A tyrosine on a helix of ubiquitin carboxyl-terminal hydrolase 16 offers a binder both an aromatic ring to lean on and a hydroxyl to hydrogen bond with. Around it lie two leucines, a lysine and several polar loop residues. This patch is our target, and the binder is a nanobody.

Target sequence: GSHMPVCRHIRKGLEQGNLKKALVNVEWNICQDCKTDNKVKDKAEEETEEKPSVWLCLKCGHQGCGRNSQEQHALKHYLTPRSEPHCLVLSLDNWSVWCYVCDNEVQYCSSNQLGQVVDYVRKQAS

Starting nanobody: QVQLQESGGGLVQPGGSLRLSCAASGTTLPLKILGWYRQAPGKERELVASIISEDKLGYAESVEGRFTISRDNVKNTLYLQMNSLKPEDTAMYYCRDFLGRSWGQGTQVTVSS

Computed backbone of the complex, before any changes:
């Protein structure tokens, strides 16, 4: 049978220890950089209807707004230089995983490391 | 639909310089988040340089100090100035518009005696 190409960035883009620390008492589904960068926005623009999608960096737990936002903080987080790439992000809307290096969705199952980490995050966010 | 065309690659000796260009067409709006990737045979594609915001640039550690990313919004063109080239810089170089998810076709850089 056929199979999807395997993402070669899971080991470099995934860090369970850092995630567990970052997720203690975290404020879920909020872009951390929008909260810091755009404080004036909270009064006049809170009546707006749709929130941008939020993506969780699987390397460090950063939550950034996604493609449907003006600021694109999840992408900007990846583009900021670091010693290892922060290239794997998890959608807090639908739990899909994206790799910025592969420029593609990353498949996972409940039995592999990535799937176990996703299951952990889903439990923490609920 | 945005289309990207790289140029400026070639054969150069170690220590030499090249300037890559990436012309964007199919839009009249300035592209905002842009970058260059490279891929050598048998290796994974890697991000080399990026324009993250108006005044924020990113560089891979292996090229910092030697490569400079820039853009010309009037010509809608992205540049990569590559100085002090090393054989390790040999690769196919691709430009990318991150917001439109467009890739160029690539331009070959070969650094060899």
């Amino acid at each position: 049978g056929s199979h999807m190409p395997v993402c070669r960035h899971i080991r470099k883009g995934l860090e369970q220890g850092n995630l567990k620390k970052a997720l203690v008492n975290v404020e879920w589904n909020i872009c951390q950089d929008c909260k810091t960068d755009n404080k004036v926005k909270d009064k006049a623009e809170e009546e707006t209807e749709e929130k941008p999608s939020v993506w969780l960096c699987l390397k460090c737990g950063h939550q950034g707004c996604g493609r449907n936002s003006q600021e694109q903080h999840a992408l900007k987080h990846y583009l900021t230089p670091r010693s290892e790439p922060h290239c794997l992000v998890l959608s807090l809307d639908n739990w899909s995983v994206w790799c910025y290096v592969c420029d593609n969705e990353v498949q996972y199952c409940s039995s592999n490391q990535l799937g176990q980490v996703v299951d952990y995050v889903r439990k923490q966010a609920s | 639909q945005v289309q990207l065309q790289e140029s400026g690659g070639g054969l150069v000796q170690p220590g030499g310089s090249l300037r890559l260009s990436c012309a964007a067409s199919g839009t009249t709006l300035p592209l905002k988040i842009l970058g260059w990737y490279r891929q050598a045979p048998g290796k994974e594609r890697e991000l080399v340089a990026s324009i993250i915001s108006e005044d924020k640039l990113g560089y891979a550690e292996s090229v910092e100090g030697r490569f400079t990313i820039s853009r010309d919004n009037v010509k809608n063109t992205l540049y990569l100035q590559m100085n002090s080239l090393k054989p390790e810089d040999t690769a196919m170089y691709y430009c990318r518009d991150f917001l439109g998810r467009s890739w160029g076709q690539g331009t070959q850089v070969t650094v060899s005696s």

Every verdict on binding here comes from a computed assessment of a predicted structure, and nothing is measured. Numbering runs sequentially along each chain, without an antibody scheme.

That tyrosine is the target's Y78, initially met by the nanobody's framework residues Y37 and L47. All three binding loops, CDR1 to CDR3, reach the same helix, and CDR3 also contacts the target's D103 on a strand. The starting nanobody serves as the current lead until a design beats it.

## Asparagine at 58

The binder's G58, in CDR2, only grazes the target's L79 and P81. What happens when G58N gives it a side chain?

Predicted binding is reduced, and the edit is dropped. The design has no reliable pose to inspect, but glycine may be supplying clearance or a backbone shape that asparagine cannot.

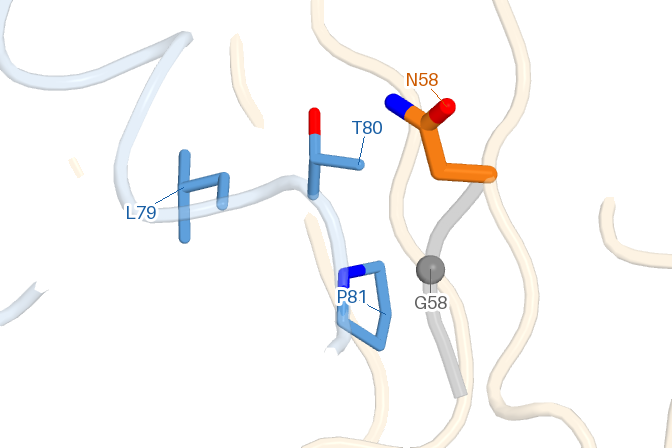
G58N near the target's L79, T80 and P81, with the old side chain gray, the new one orange and target residues blue. In every panel, a dashed line is a polar contact in that particular model; the text goes by what most predictions agree on, which may be fewer bonds.

## Phenylalanine at 33, glutamate at 99

In CDR1, I33 rests against the target's L75 and K76, while L99 in CDR3 touches its Q72. How do I33F and L99E fare together?

The calculation favors the pair, which becomes the current lead. F33 spans the target's Q72, L75, K76 and L79, and E99 hydrogen bonds to Q72. Elsewhere, the binder's S50 and R96 gain hydrogen bonds to the target backbone at L79 and Y100 respectively, and its F98 reaches Y78. Broader coverage of the helix probably helps, though neither edit can be credited alone.

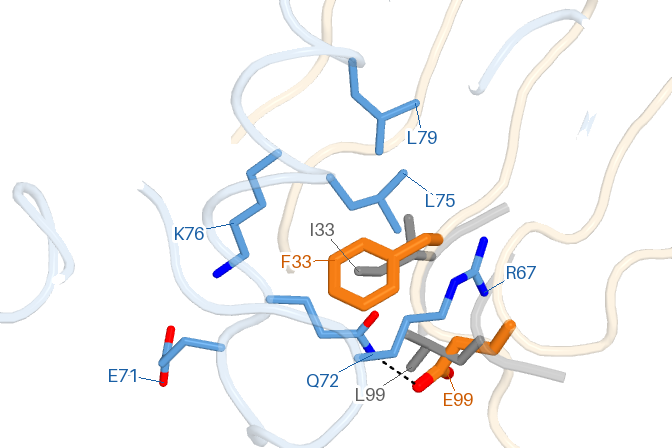
I33F and L99E with the target's Q72, L75, K76 and L79.

## Phenylalanine at 101

R101 in CDR3 lies against the target's W98 and holds D103 through a salt bridge and a backbone hydrogen bond. What does R101F do?

Predicted binding is essentially unchanged, so arginine stays. The ring contacts the target's R67 and D103, perhaps making up in packing what it loses in polar bonds.

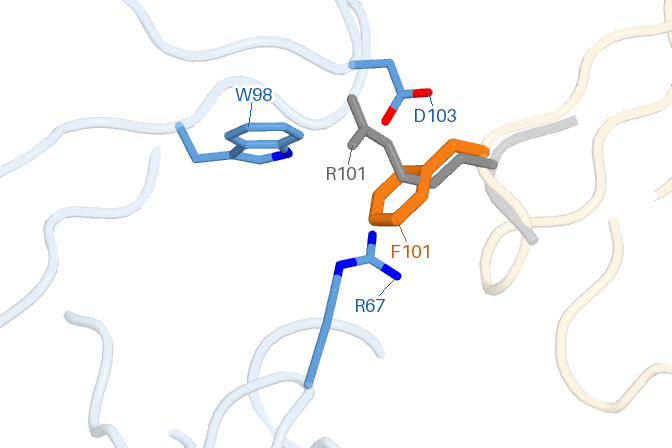
R101F beside the target's R67, W98 and D103.

## Amides at 33 and 98

The binder's F33 covers the target's Q72, L75, K76 and L79. F98, in CDR3, meets L75, Y78 and L79, and its backbone hydrogen bonds to R67. What comes of F33Q with F98N?

Predicted binding is sharply reduced, and both edits are discarded. No dependable pose emerges. Polar amides are probably poor substitutes for rings over the target's leucines.

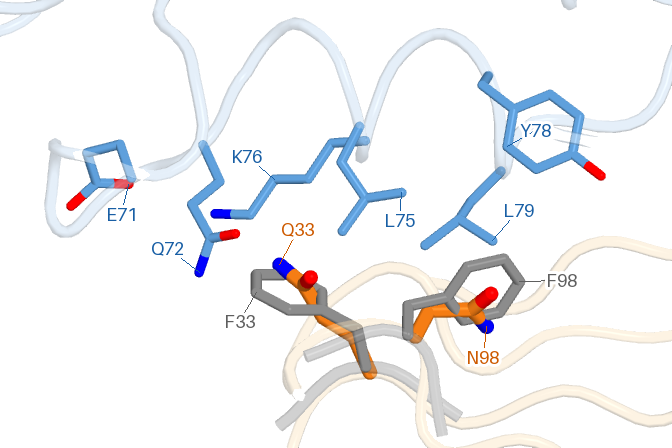
F33Q and F98N with the target's L75, K76, Y78 and L79.

## Isoleucine at 50, tryptophan at 58

S50 in CDR2 touches the target's L79 and hydrogen bonds to its backbone, while G58 skims the target's P81. How are the bulkier S50I and G58W received?

They are strongly disfavored by the calculation, leaving the current lead in place. The pose is uncertain, but isoleucine lacks serine's bonding hydroxyl, and either side chain could crowd the interface.

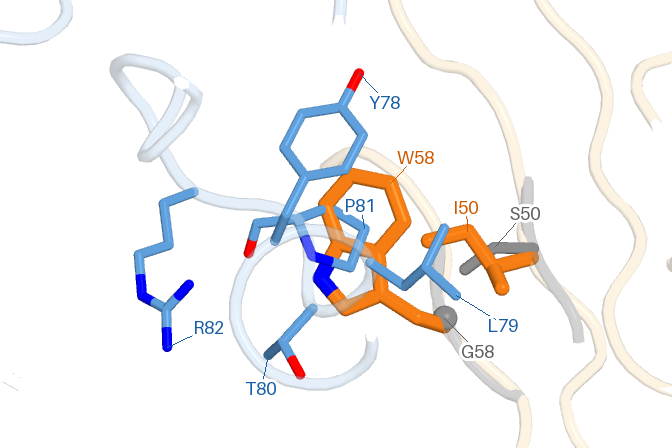
S50I and G58W laid onto the earlier design's pose, near the target's L79, T80 and P81.

## Asparagine at 56, glutamate at 58

In CDR2, K56 and G58 make only glancing contact with the target's T80 and P81 respectively. Where do K56N and G58E take the design?

Predicted binding falls steeply, and neither edit is kept. The nanobody cannot be placed with confidence. The earlier G58N result casts suspicion on position 58, though K56N may contribute.

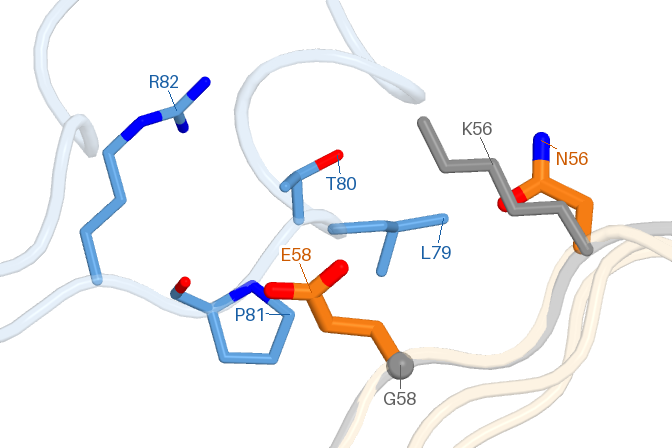
K56N and G58E superimposed on the earlier pose, by the target's T80, P81 and R82.

## Aspartate at 33, tyrosine at 98

The binder's F33 and F98 both cover the target's L75 and L79. What if F33D adds a charge and F98Y a hydroxyl?

The calculation heavily disfavors this design, so both phenylalanines remain. D33 retains only L79, and Y98 only L75. The binder's S53 gains a hydrogen bond to the target's K76, but its R101 loses the target's W98. Thinner hydrophobic coverage is the likely cost.

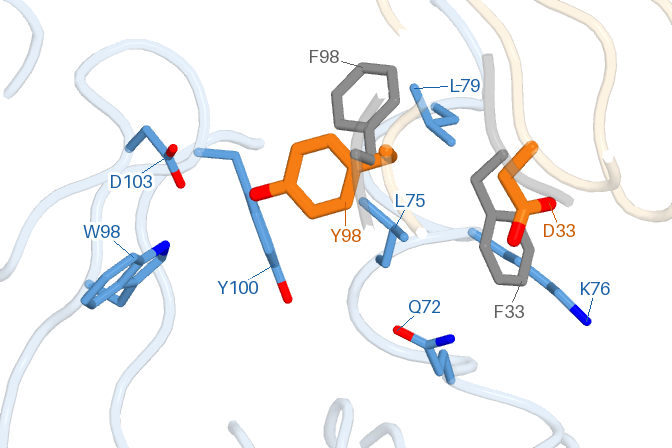
F33D and F98Y with the target's L75, K76, L79 and W98.

## Lysine at 52

I52 in CDR2 nestles against the target's K76, L79 and T80. What is the effect of I52K?

Predicted binding is greatly reduced, and isoleucine stays. K52 still touches L79 and hydrogen bonds to T80, but loses K76. Placing a positive charge beside that target lysine plausibly trades good packing for repulsion.

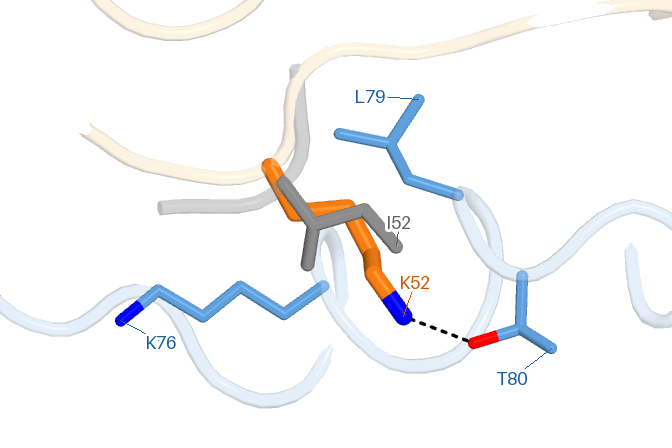
I52K beside the target's K76, L79 and T80.

## Lysine at 50, arginine at 58

The binder's S50 bonds to the backbone of the target's L79, and its G58 just reaches P81. How do two positive charges, S50K and G58R, perform?

This design is strongly disfavored by the calculation and set aside. It yields no trustworthy pose, although long side chains may simply not fit where two small residues sat.

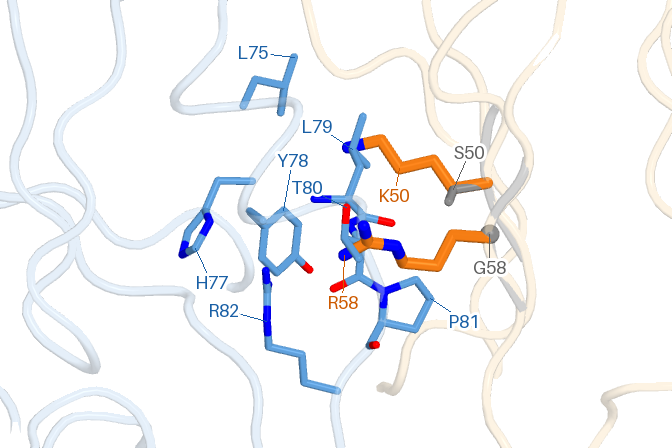
S50K and G58R laid onto the earlier pose, near the target's Y78, L79, P81 and R82.

## Asparagine at 51, tyrosine at 98

I51 in CDR2 brushes the target's L79, while F98 sits against its L75, Y78 and L79. What follows from I51N with F98Y?

Predicted binding is reduced, so the current lead stands. N51 makes no lasting target contact, and Y98 again keeps only L75. The added hydroxyl may displace the ring, but I51N could also unsettle CDR2.

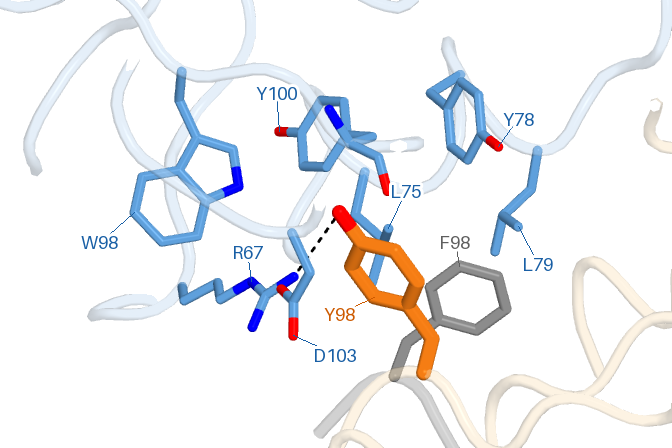
F98Y with the target's L75, Y78 and L79.

## Glutamine at 101

The binder's R101 touches the target's W98 and pairs its charge with D103. Does the neutral R101Q change anything?

The calculation finds little difference, and the edit is not adopted. Q101 contacts D103 and hydrogen bonds to it, suggesting that this position can manage without a salt bridge.

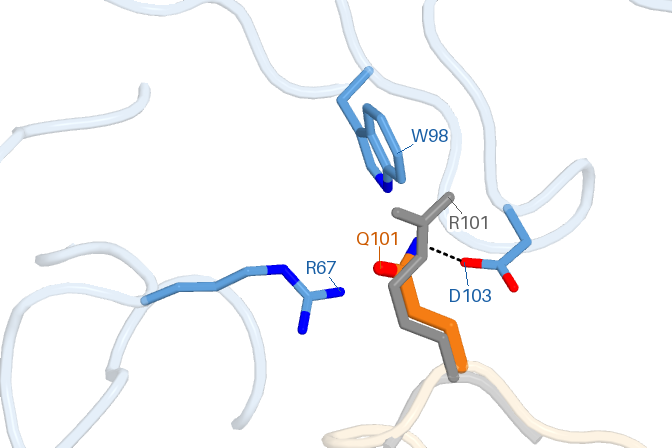
R101Q near the target's R67, W98 and D103.

## Isoleucine at 58

The binder's G58 scarcely meets the target's P81. What does the hydrophobic G58I do on its own?

It greatly reduces predicted binding, so glycine is retained. I58 does settle against P81, but the binder's I52 loses the target's T80. A side chain here may wedge CDR2 out of position, costing more than the new contact earns.

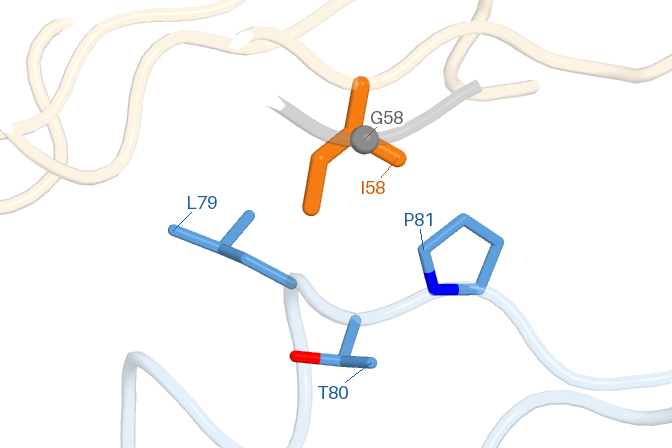
G58I beside the target's L79, T80 and P81.

## Leucine at 33

The ring of the binder's F33 stretches across the target's Q72, L75, K76 and L79. How does F33L compare?

Predicted binding holds about level, and F33 stays. L33 keeps just L75 and L79, and the binder's R96 loses its packing against D103. Given the glutamine and aspartate designs, hydrophobic cover of both target leucines seems more important than aromaticity.

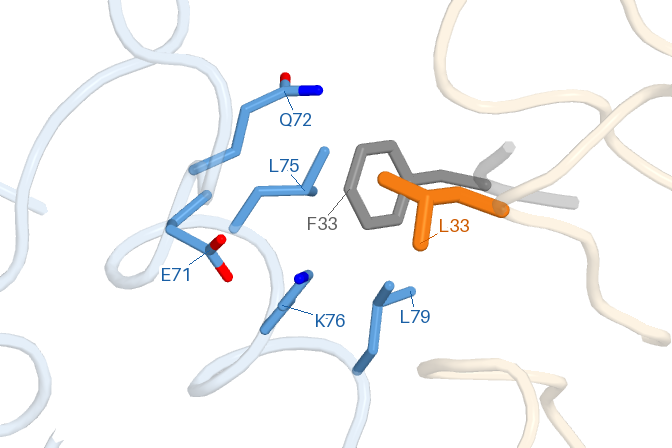
F33L with the target's Q72, L75, K76 and L79.

## Glutamate at 56

The binder's K56 lies at the fringe of the interface, grazing the target's T80. What happens when K56E reverses its charge?

Predicted binding is improved, and K56E joins I33F and L99E in the current lead. E56 also only grazes T80, so the contacts do not explain the gain. A better electrostatic match to the target's nearby K76 is one possibility.

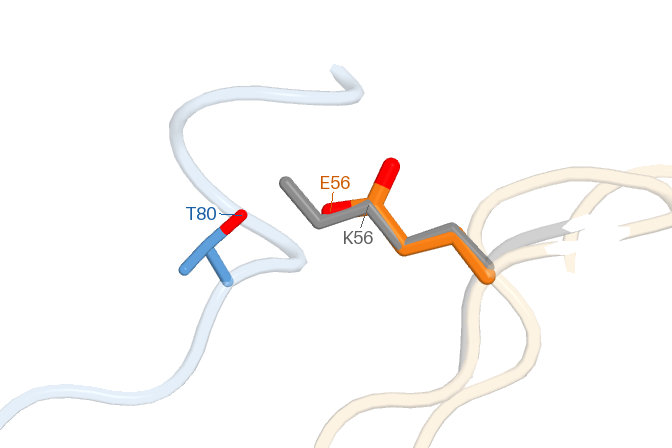
K56E next to the target's T80.

## Methionine at 98, phenylalanine at 101

The binder's F98 covers the target's L75, Y78 and L79, and its R101 engages W98 and D103. What do F98M and R101F bring?

Predicted binding is about the same, so neither is carried forward. M98 keeps all three helix contacts, though not the backbone hydrogen bond to the target's R67. F101 lies against W98 and D103, and the binder's L47 picks up the target's P81. Flexible, hydrophobic methionine appears able to stand in for the ring.

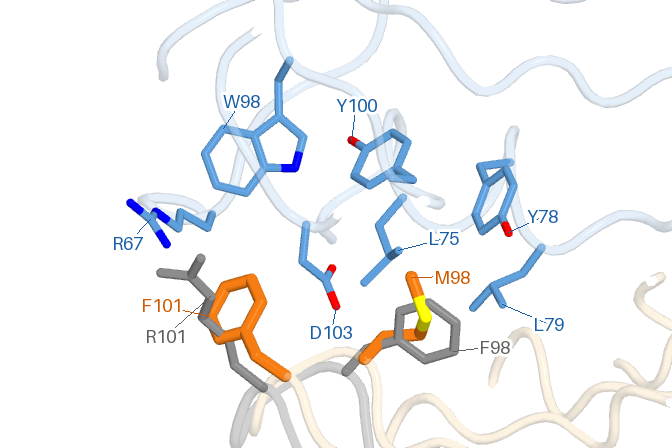
F98M and R101F with the target's L75, Y78, L79, W98 and D103.

## Asparagine at 58, phenylalanine at 101

The binder's G58 still skims the target's P81, and its R101 still meets W98 and D103. How do G58N and R101F behave in combination?

The pair is disfavored by the calculation and dropped. N58 touches the target's T80, and F101 its R67 and D103. G58N is the likelier cause, since on earlier leads it was disfavored alone while R101F was neutral.

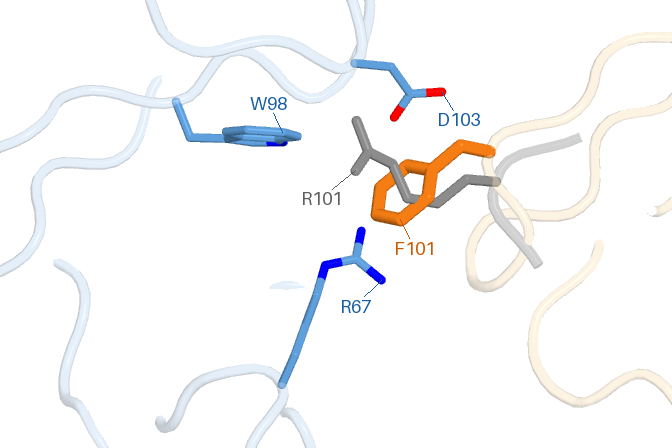
R101F among the target's R67, W98 and D103.

## Threonine at 96, histidine at 101

Two CDR3 arginines form salt bridges with the target's D103. R96 also bonds to the target backbone at Y100, and R101 rests on W98. What results from R96T with R101H?

Predicted binding is improved, making this the current lead. T96 has no stable target contact, while H101 touches W98 and D103 and hydrogen bonds to the latter. In the framework, W103 regains a hydrogen bond to the target's D103, and E44 gains a salt bridge with R8 and packing against H9. Shorter side chains may let the framework settle more snugly, though the two edits' contributions cannot be separated.

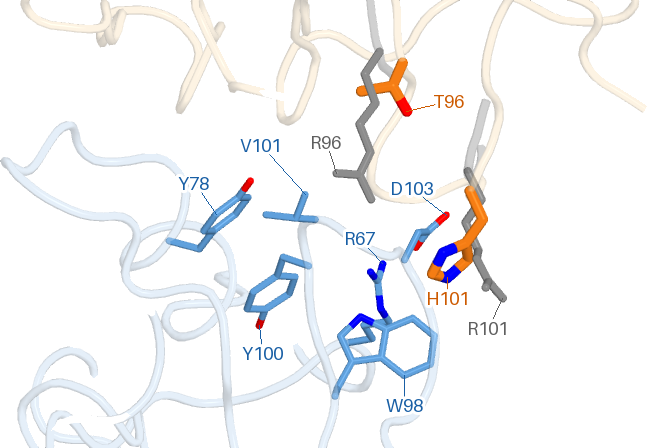
R96T and R101H with the target's W98, Y100 and D103.

## What this target wants

The best design overall carries I33F, K56E, R96T, L99E and R101H. Its predicted binding is greatly improved over the start, with moderate confidence in the modelled interface.

Final nanobody: QVQLQESGGGLVQPGGSLRLSCAASGTTLPLKFLGWYRQAPGKERELVASIISEDELGYAESVEGRFTISRDNVKNTLYLQMNSLKPEDTAMYYCTDFEGHSWGQGTQVTVSS

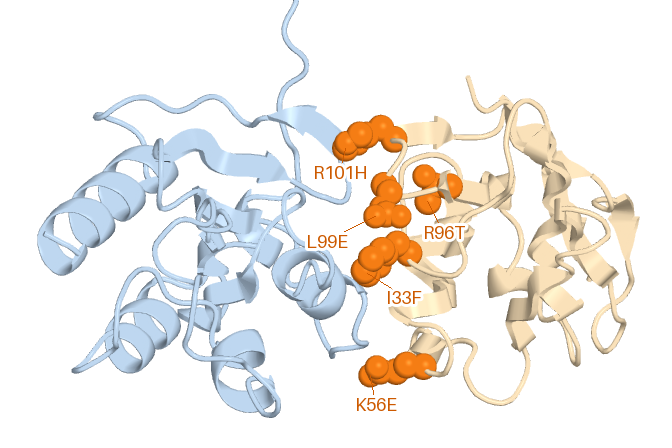
The whole final complex, with the target pale blue, the binder pale orange and side chains that differ from the start as orange spheres.

The predictions favor hydrophobic cover over the target's L75, Y78 and L79. On the binder, that means phenylalanine or leucine at 33, isoleucine at 52, and phenylalanine or perhaps methionine at 98. They also favor keeping glycine at 58, since every design replacing it falls behind. Serine at 50, bonded to the target backbone, looks worth retaining, although it is only ever edited alongside 58.

Around this core, the favored design pairs polar groups: the binder's E99 with the target's Q72, E44 with R8 and H9, and E56 with K76, a salt bridge in the final model. The binder's H101 and W103 hydrogen bond to the target's D103, which appears not to need an arginine partner, and position 101 tolerates varied side chains. The unedited framework residues Y37 and L47 continue to hold the target's Y78.

By these calculations, the things to avoid are any side chain at 58, lysine at 52 and, on the evidence of paired edits, bulk at 50 or polar groups at 33 and 98.